# Nanobody swaps against endoribonuclease YbeY

The target is endoribonuclease YbeY from Bacillota: MEIMISYSDQKYCNEETEQLILKVLKKGAELQKLPEDAELGVLICGAERIHELNRDYRGIDAPTDVLSFALNEGEDYIPEEEKALGDIILNIDRAKEQAHMYGHSEEREMAYLSVHGFLHILGYDHYEAEEKKEMRKAEEDILGACGLQRVVTEGKIERKENETGEING

The starting nanobody, numbered sequentially along its chain: QVQLVESGGGLVQAGGSLRLSCAASGSTFSLYPMGWYRQAPGKERELVAAISVIVGMPYYADSVKGRFTISRDNAKNTVYLQMNSLKPEDTAVYYCAALDLLDGETYWGQGTQVTVSS

In silico complex, binder last:
């Protein structure tokens, strides 16, 4: 998988963060059996930039933790055989806050949000119980393959599900 | 409604270069993934290149990889297709396209003819 990582601000540039995101998304592509030459964009940003995008594309005047812009679900725009997946927008400030709030490492939380956005681009969702179960299994399979298994502790695994910005219906 | 106007087409000899432009109006350009398609007579329209809306990730058909470059300039509301090392099989009408992510509709320009002579 070809991954282009960009930043809304140079202050978010971090080689360890880049390598983490590349690792989990490349493993995700392997486990999801995507073409080796599939292409994906990632924007690493803070709350301000993702707030603007959430407002402009979803009509929600609030920040969020991750947005996804799928290109491979449009019937007329990009044919099904094309390898263009879309963009993931990651709020790294929110990832750090959520790591602290939930008692996870920052590494685990950043990886989770990246994988979560990636699976939304592939058409996973979490609106119905069966779909949510499938998505959570795929998330843990990818994270587990990267050595980032969920550490289950009572009262620390409650996570509020955030909606992704998948716009193609 | 977004309106798209292509320019820069013409007649060129094989091995030559052209730069296509697509000016967008009537809507916020930065909200649309953009692409270039082409259609030769009697053939189906095919994707040539696309560029994602947020990251600006370029995507190319295998037949044009390494020869064509897509880019966007949000300040000018314009997407470009730089076409190098042109071949007779690149002869087609080239269309600019914009995807409205909210309704799933694709908006098309009128097209610009590119003719590559041997």
């Amino acid at each position: 998988m070809e991954i282009m990582i960009s930043y809304s601000d140079q202050k978010y540039c971090n080689e360890e963060t880049e390598q983490l995101i590349l690792k989990v998304l490349k493993k995700g592509a392997e486990l999801q059996k995507l073409p080796e030459d599939a292409e994906l964009g990632v924007l690493i940003c803070g709350a301000e930039r993702i707030h603007e995008l959430n407002r402009d594309y979803r009509g929600i005047d609030a920040p969020t933790d991750v947005l996804s812009f799928a290109l491979n679900e449009g019937e007329d725009y990009i044919p099904e055989e094309e390898k263009a997946l879309g963009d993931i927008i990651l709020n790294i400030d929110r990832a750090k806050e959520q790591a602290h709030m939930y008692g996870h490492s920052e590494e685990r939380e950043m990886a989770y949000l990246s994988v979560h956005g990636f699976l939304h681009i592939l058409g996973y969702d979490h609106y119905e119980a069966e779909e949510k179960k499938e998505m959570r299994k795929a998330e843990e399979d990818i994270l587990g393959a990267c050595g980032l298994q969920r550490v289950v502790t009572e009262g620390k695994i409650e996570r509020k599900e955030n909606e992704t910005g998948e716009i193609n219906g | 409604q977004v309106q798209l106007v292509e320019s820069g087409g013409g007649l060129v000899q094989a091995g030559g270069s052209l730069r296509l432009s697509c000016a967008a109006s009537g809507s916020t350009f930065s909200l649309y993934p953009m692409g270039w398609y082409r259609q030769a007579p009697g053939k189906e329209r095919e994707l040539v290149a696309a560029i994602s809306v947020i990251v600006g990730m370029p995507y190319y058909a295998d037949s044009v990889k390494g020869r064509f470059t897509i880019s966007r300039d949000n300040a000018k509301n314009t997407v470009y297709l730089q076409m190098n090392s042109l071949k007779p099989e690149d002869t087609a009408v080239y269309y600019c396209a914009a995807l409205d992510l909210l309704d799933g509709e694709t908006y098309w320009g009128q097209g610009t003819q590119v003719t590559v002579s041997s």

All structures and binding effects here are computed, not measured, and may be mistaken.

## 1. Ile54Lys + Val55His + Met57Ile

The starting nanobody is the first reference. In its CDR2 loop, Ile54 touches target Leu53, Tyr57, Phe69 and Ile89; Val55 covers target Met4 and Gly41 to Leu43; and Met57 meets target Glu2, Met4 and Glu39.

Predicted affinity falls sharply, and the variant cannot be placed reliably. Charged or polar groups probably suit this largely hydrophobic surface poorly, though no single swap can be blamed.

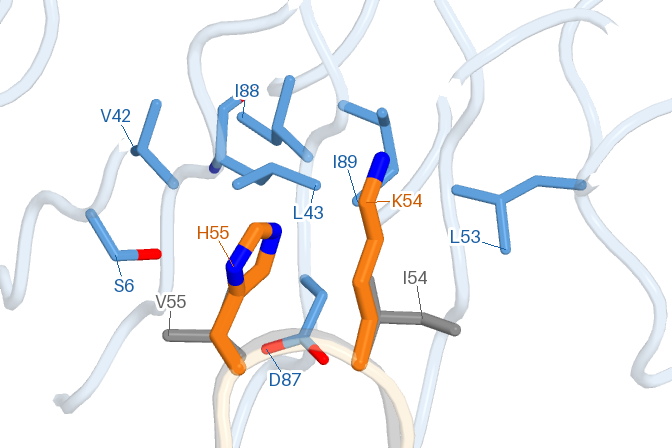
Val55His and Ile54Lys laid onto the reference pose near target Leu43, Leu53 and Asp87, with old side chains gray, new ones orange and target residues blue. These views use one predicted model apiece and draw its polar contacts as dashes; the description keeps to bonds found in a majority of the models.

## 2. Met34Arg

Met34, in CDR1, hydrogen-bonds to target Tyr77 through its backbone. With arginine, predicted affinity rises, and this variant becomes the reference.

Arg34 lies against target Leu71, bonds to its backbone and forms a salt bridge with target Glu81. A long, positive side chain plausibly suits this acidic loop.

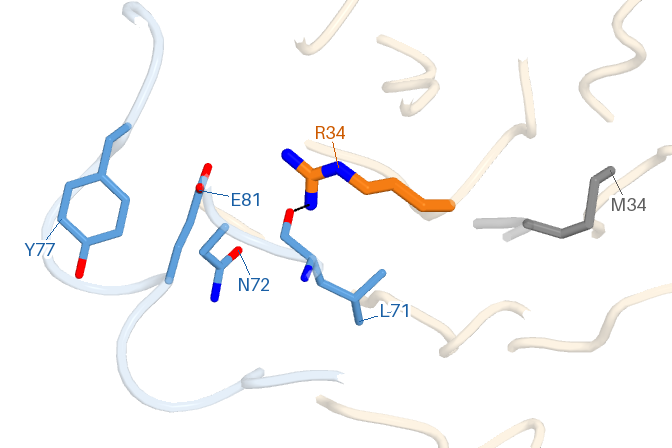
Met34Arg with target Leu71, Tyr77 and Glu81.

## 3. Pro58Ile

Pro58, in CDR2, only grazes target Glu39. The swap lowers predicted affinity and is dropped.

Ile58 is just as peripheral, so its own contacts explain little. Elsewhere, nanobody Tyr32 and Leu101 lose contacts with target Tyr57 and Arg58, respectively. Proline's rigidity may help shape the binding surface.

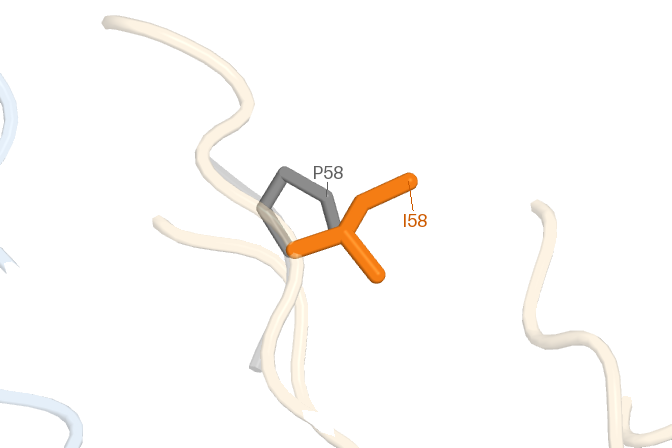
Pro58Ile, with no target residue near enough to draw.

## 4. Ser52Thr + Leu101Ser

Ser52, in CDR2, touches target Gly86 and hydrogen-bonds to target Asp87. Leu101, in CDR3, rests on target Tyr57 and Phe69. Predicted affinity rises, and both swaps are kept.

In a shifted pose, Thr52 retains the hydrogen bond and also reaches target Leu71, probably thanks to its extra methyl group. Ser101 trades packing for a bond to the backbone of target Tyr57. Either swap could account for the gain.

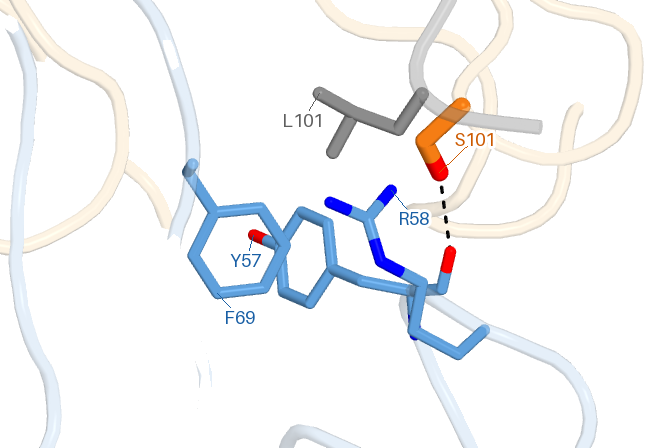
Leu101Ser beside target Tyr57, Arg58 and Phe69.

## 5. Ser30Leu + Val53Met + Met57Phe

Ser30 shares a backbone hydrogen bond with target Asp56, Val53 touches target Tyr57 and Phe69, and Met57 lies on target Met4 and Glu39. A steep fall in predicted affinity leaves the reference unchanged.

Leu30 loses that bond, Met53 keeps the same partners, and Phe57 adds target Glu2 and Leu40. The larger side chains may fit awkwardly despite touching more, but the culprit is unclear.

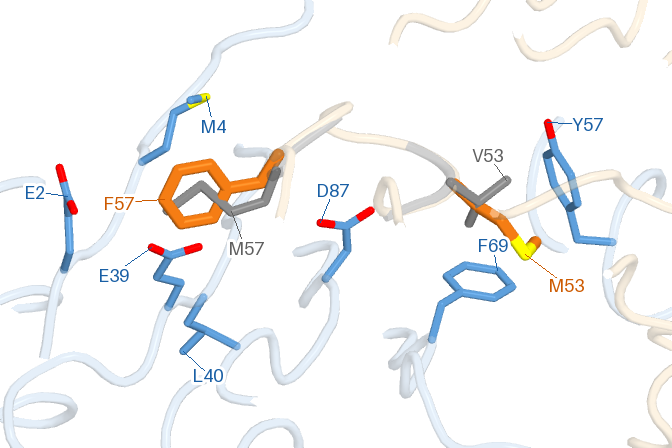
Met57Phe and Val53Met with target Met4, Glu39, Tyr57 and Phe69.

## 6. Arg34Met + Ser101Leu

Both swaps restore starting residues. Arg34 currently bonds to the backbone of target Leu71 and Glu73 and pairs with target Glu75, while Ser101 bonds to target Tyr57 and Arg58. Predicted affinity falls far below that of the reference, which stands.

The pose moves, leaving Met34 only a backbone bond to target Tyr77 and Leu101 against target Tyr57 and Ile167. Losing arginine's hold on the acidic loop is a likely cause, though it is not isolated here.

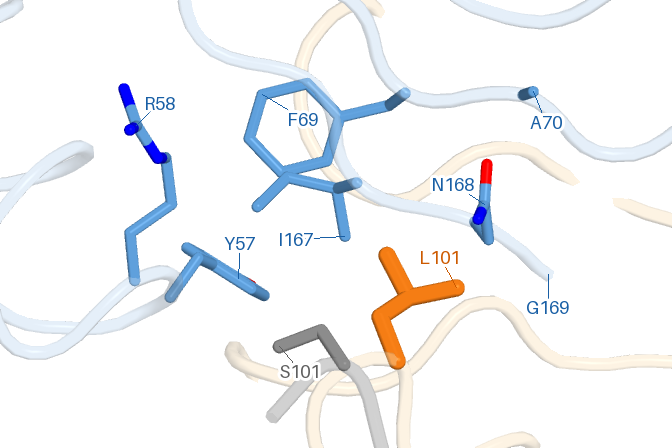
Ser101Leu among target Tyr57, Arg58, Phe69 and Ile167.

## 7. Val55Ala + Leu102Thr

Val55 sits on target Met4, Gly41, Val42 and Asp87, and Leu102 leans on target Arg58. The pair cuts predicted affinity sharply and is discarded.

The nanobody adopts a different pose, with Ala55 at target Phe69 and Thr102 lacking a lasting partner. Trimming two hydrophobic contacts may remove what held the earlier arrangement.

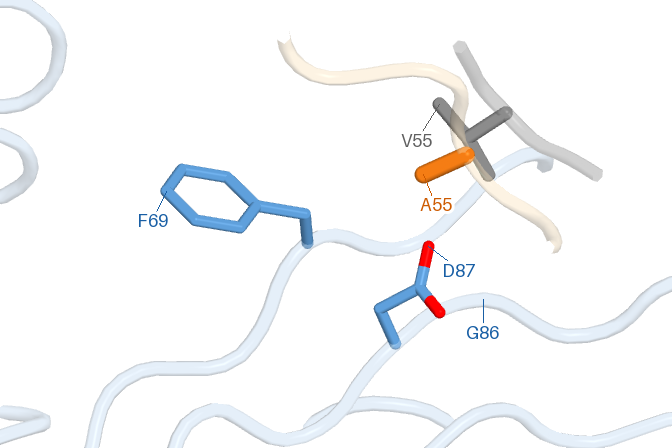
Val55Ala near target Phe69, Gly86 and Asp87, with the old nanobody laid onto the new pose.

## 8. Leu99Gly

Leu99, in CDR3, rests against target Glu73. Predicted affinity falls, so leucine stays.

Gly99 makes no consistent contact, and nanobody Arg34 loses its bond to the backbone of target Glu73. Removing the side chain probably costs packing and loosens CDR3.

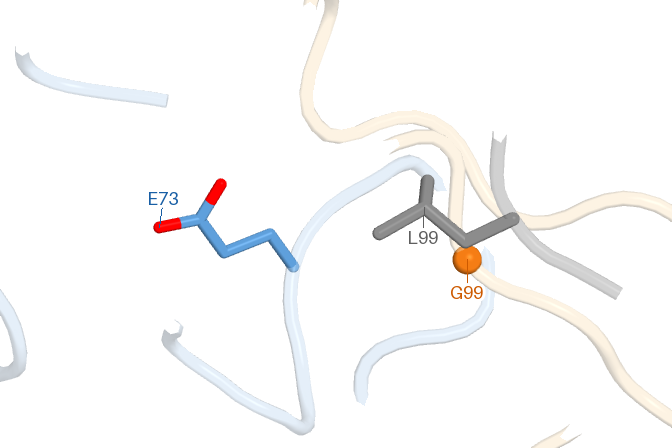
Leu99Gly next to target Glu73.

## 9. Phe29Ser + Pro33Ala + Gly104Arg

Phe29 contacts target Asp56 and Tyr57, Pro33 has no regular partner, and Gly104 brushes target Gly74. Predicted affinity rises, and all three swaps enter the reference.

Ser29 and Ala33 make only faint contact, and Arg104 sits near the like charge of target Arg58, so the benefit seems indirect. The pose shifts: nanobody Tyr32 gains target Phe69 and Ala70, and nanobody Val55 gains target Leu43. No one swap can be credited.

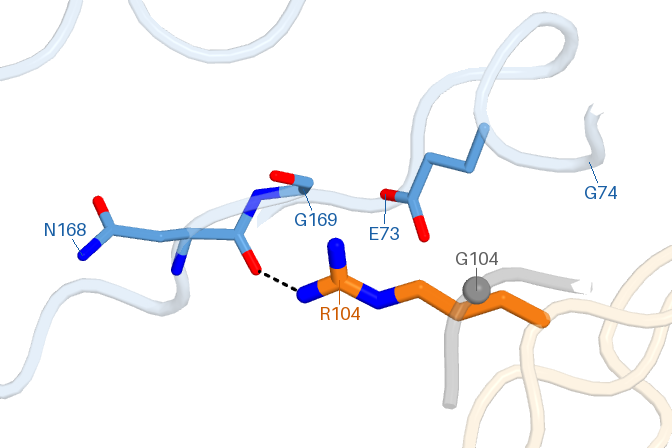
Gly104Arg with target Glu73, Gly74, Asn168 and Gly169.

## 10. Val55Ala

Val55 now covers target Gly41, Val42, Leu43 and Asp87. Made alone, this swap lowers predicted affinity, and valine is retained.

Ala55 keeps its backbone bond to target Asp87 but no longer reaches target Val42 or Leu43. Valine's two methyl branches appear to fill space that alanine cannot.

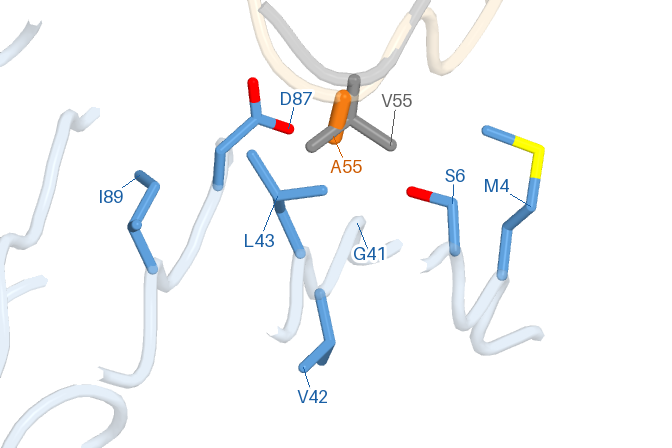
Val55Ala over target Gly41, Val42, Leu43 and Asp87.

## 11. Leu31Ile + Ser101Leu

Leu31 skims target Tyr57, while Ser101 touches target Tyr57 and Phe69 and hydrogen-bonds to target Tyr57 and Arg58. A rise in predicted affinity makes this the new reference.

Ile31 bonds through its backbone to target Tyr57, and Leu101 nestles against target Tyr57, Phe69 and Glu73. Nanobody Tyr32 gains bonds to the backbone of target Phe69 and Asp87. Leu101 was also part of the loss in variant 6, so its value may depend on its surroundings, or the accompanying swaps may drive both results.

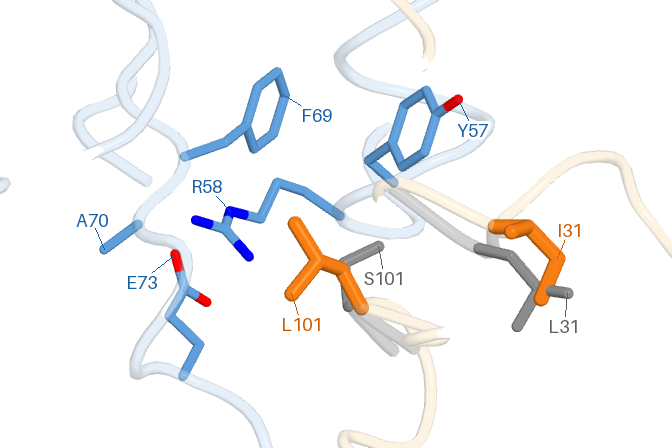
Ser101Leu and Leu31Ile with target Tyr57, Phe69 and Glu73.

## 12. Glu105Asn

Glu105, in CDR3, lies near another negative charge, target Glu75. Predicted affinity holds about level, and the reference stays.

Asn105 has no persistent contact. The repulsion it removes was perhaps weak, as is common between charges exposed to water.

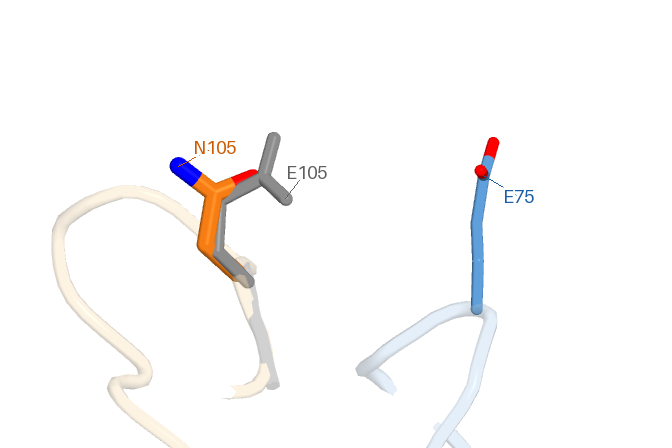
Glu105Asn beside target Glu75.

## 13. Leu99Phe

Leu99 now lies against target Leu71. With phenylalanine, predicted affinity falls, and the swap is set aside.

Phe99 meets target Tyr77 instead, while nanobody Ile54 loses target Ile89 and nanobody Leu101 loses target Glu73. Together with the glycine result, this suggests a site suited to a medium-sized aliphatic side chain.

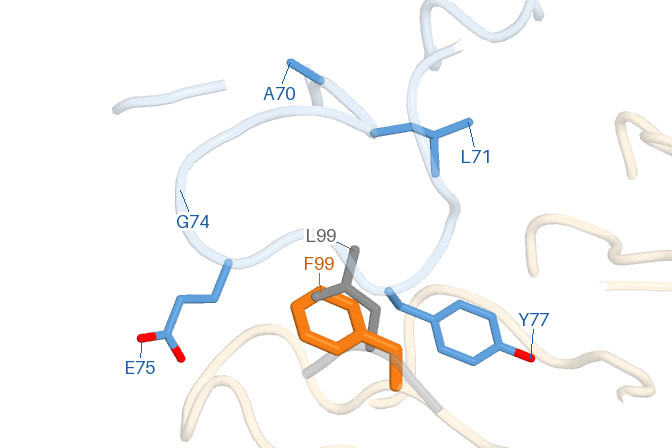
Leu99Phe with target Leu71, Glu75 and Tyr77.

## 14. Ile54Tyr + Leu99Phe

Ile54 sits among target Leu43, Leu53, Tyr57, Phe69 and Ile89, and Leu99 touches target Leu71. Predicted affinity drops steeply, and neither swap is kept.

Tyr54 reaches target Arg49 and hydrogen-bonds to target Tyr57, but gives up target Leu43, Phe69 and Ile89. Phe99 meets target Ile78. Since Leu99Phe alone costs less, tyrosine probably adds to the damage by fitting the hydrophobic pocket poorly.

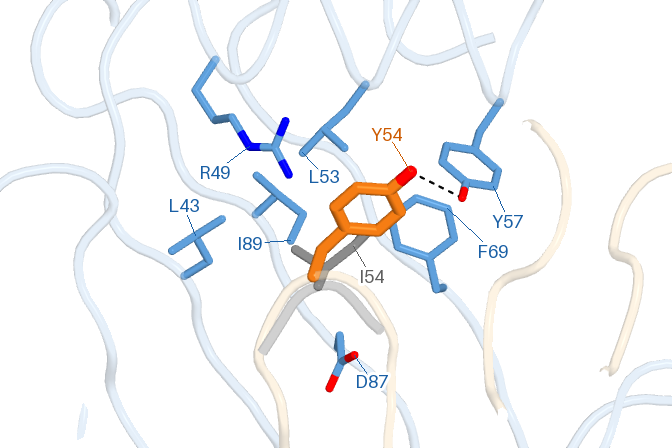
Ile54Tyr among target Arg49, Leu53, Tyr57, Phe69 and Ile89.

## 15. Val55Trp + Tyr59Lys

Val55 contacts target Met4, Gly41 to Leu43 and Asp87. Tyr59 hydrogen-bonds to target Glu80 and rests on target Lys83 and Ala84. The fall in predicted affinity is large, and the reference stands.

No dependable pose emerges. Tryptophan may be too bulky for valine's site, and lysine may be repelled by target Lys83, but their effects cannot be separated.

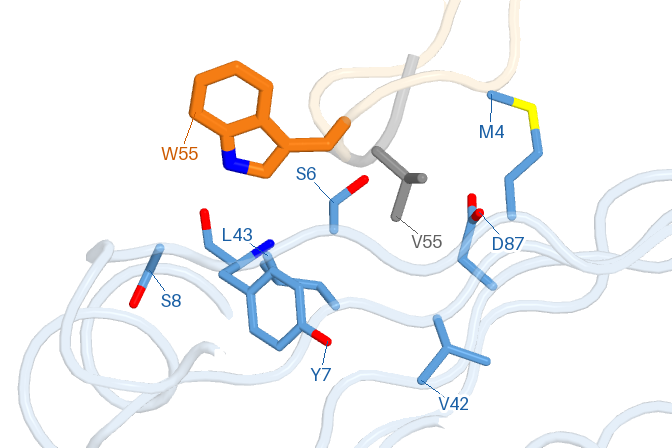
Val55Trp with target Met4, Val42, Leu43 and Asp87.

## The resulting design

Variant 11 is the best overall, with a confidently modelled interface and predicted affinity far above the start. It carries Phe29Ser + Leu31Ile + Pro33Ala + Met34Arg + Ser52Thr + Gly104Arg, with position 101 back at leucine.

Its sequence: QVQLVESGGGLVQAGGSLRLSCAASGSTSSIYARGWYRQAPGKERELVAAITVIVGMPYYADSVKGRFTISRDNAKNTVYLQMNSLKPEDTAVYYCAALDLLDRETYWGQGTQVTVSS

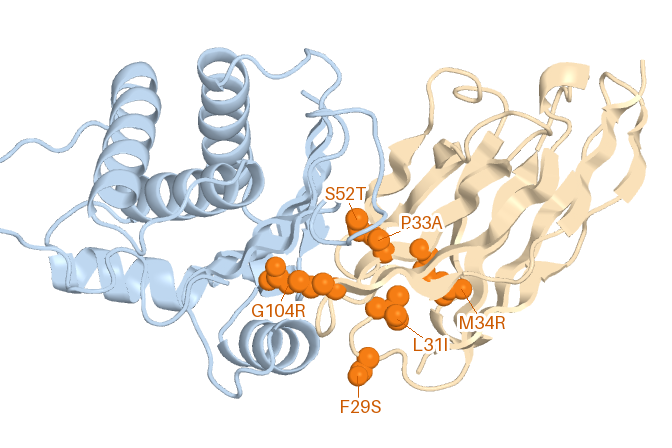
The whole final complex, with the target pale blue, the nanobody pale orange and side chains that differ from the start as orange spheres.

## What YbeY wants from a binder

The predictions favor compact, branched hydrophobic residues in CDR2: Ile54 in the pocket around target Leu53, Phe69 and Ile89, and Val55 on target Gly41 to Leu43. Around them, nanobody Thr52 and Tyr32 combine packing with hydrogen bonds to target Asp87, while nanobody Met57 and Tyr59 extend the contact surface.

They also favor leucine at nanobody position 99, proline at 58 and arginine at 34, although Arg34 helped when introduced and is not among the final contacts. Position 101, facing target Tyr57, accepts leucine or serine in suitable company.

The predictions argue against shrinking Val55 or giving position 99 glycine or phenylalanine. Less directly, since those swaps came in combinations, they also disfavor charged or aromatic side chains at nanobody positions 54 and 55.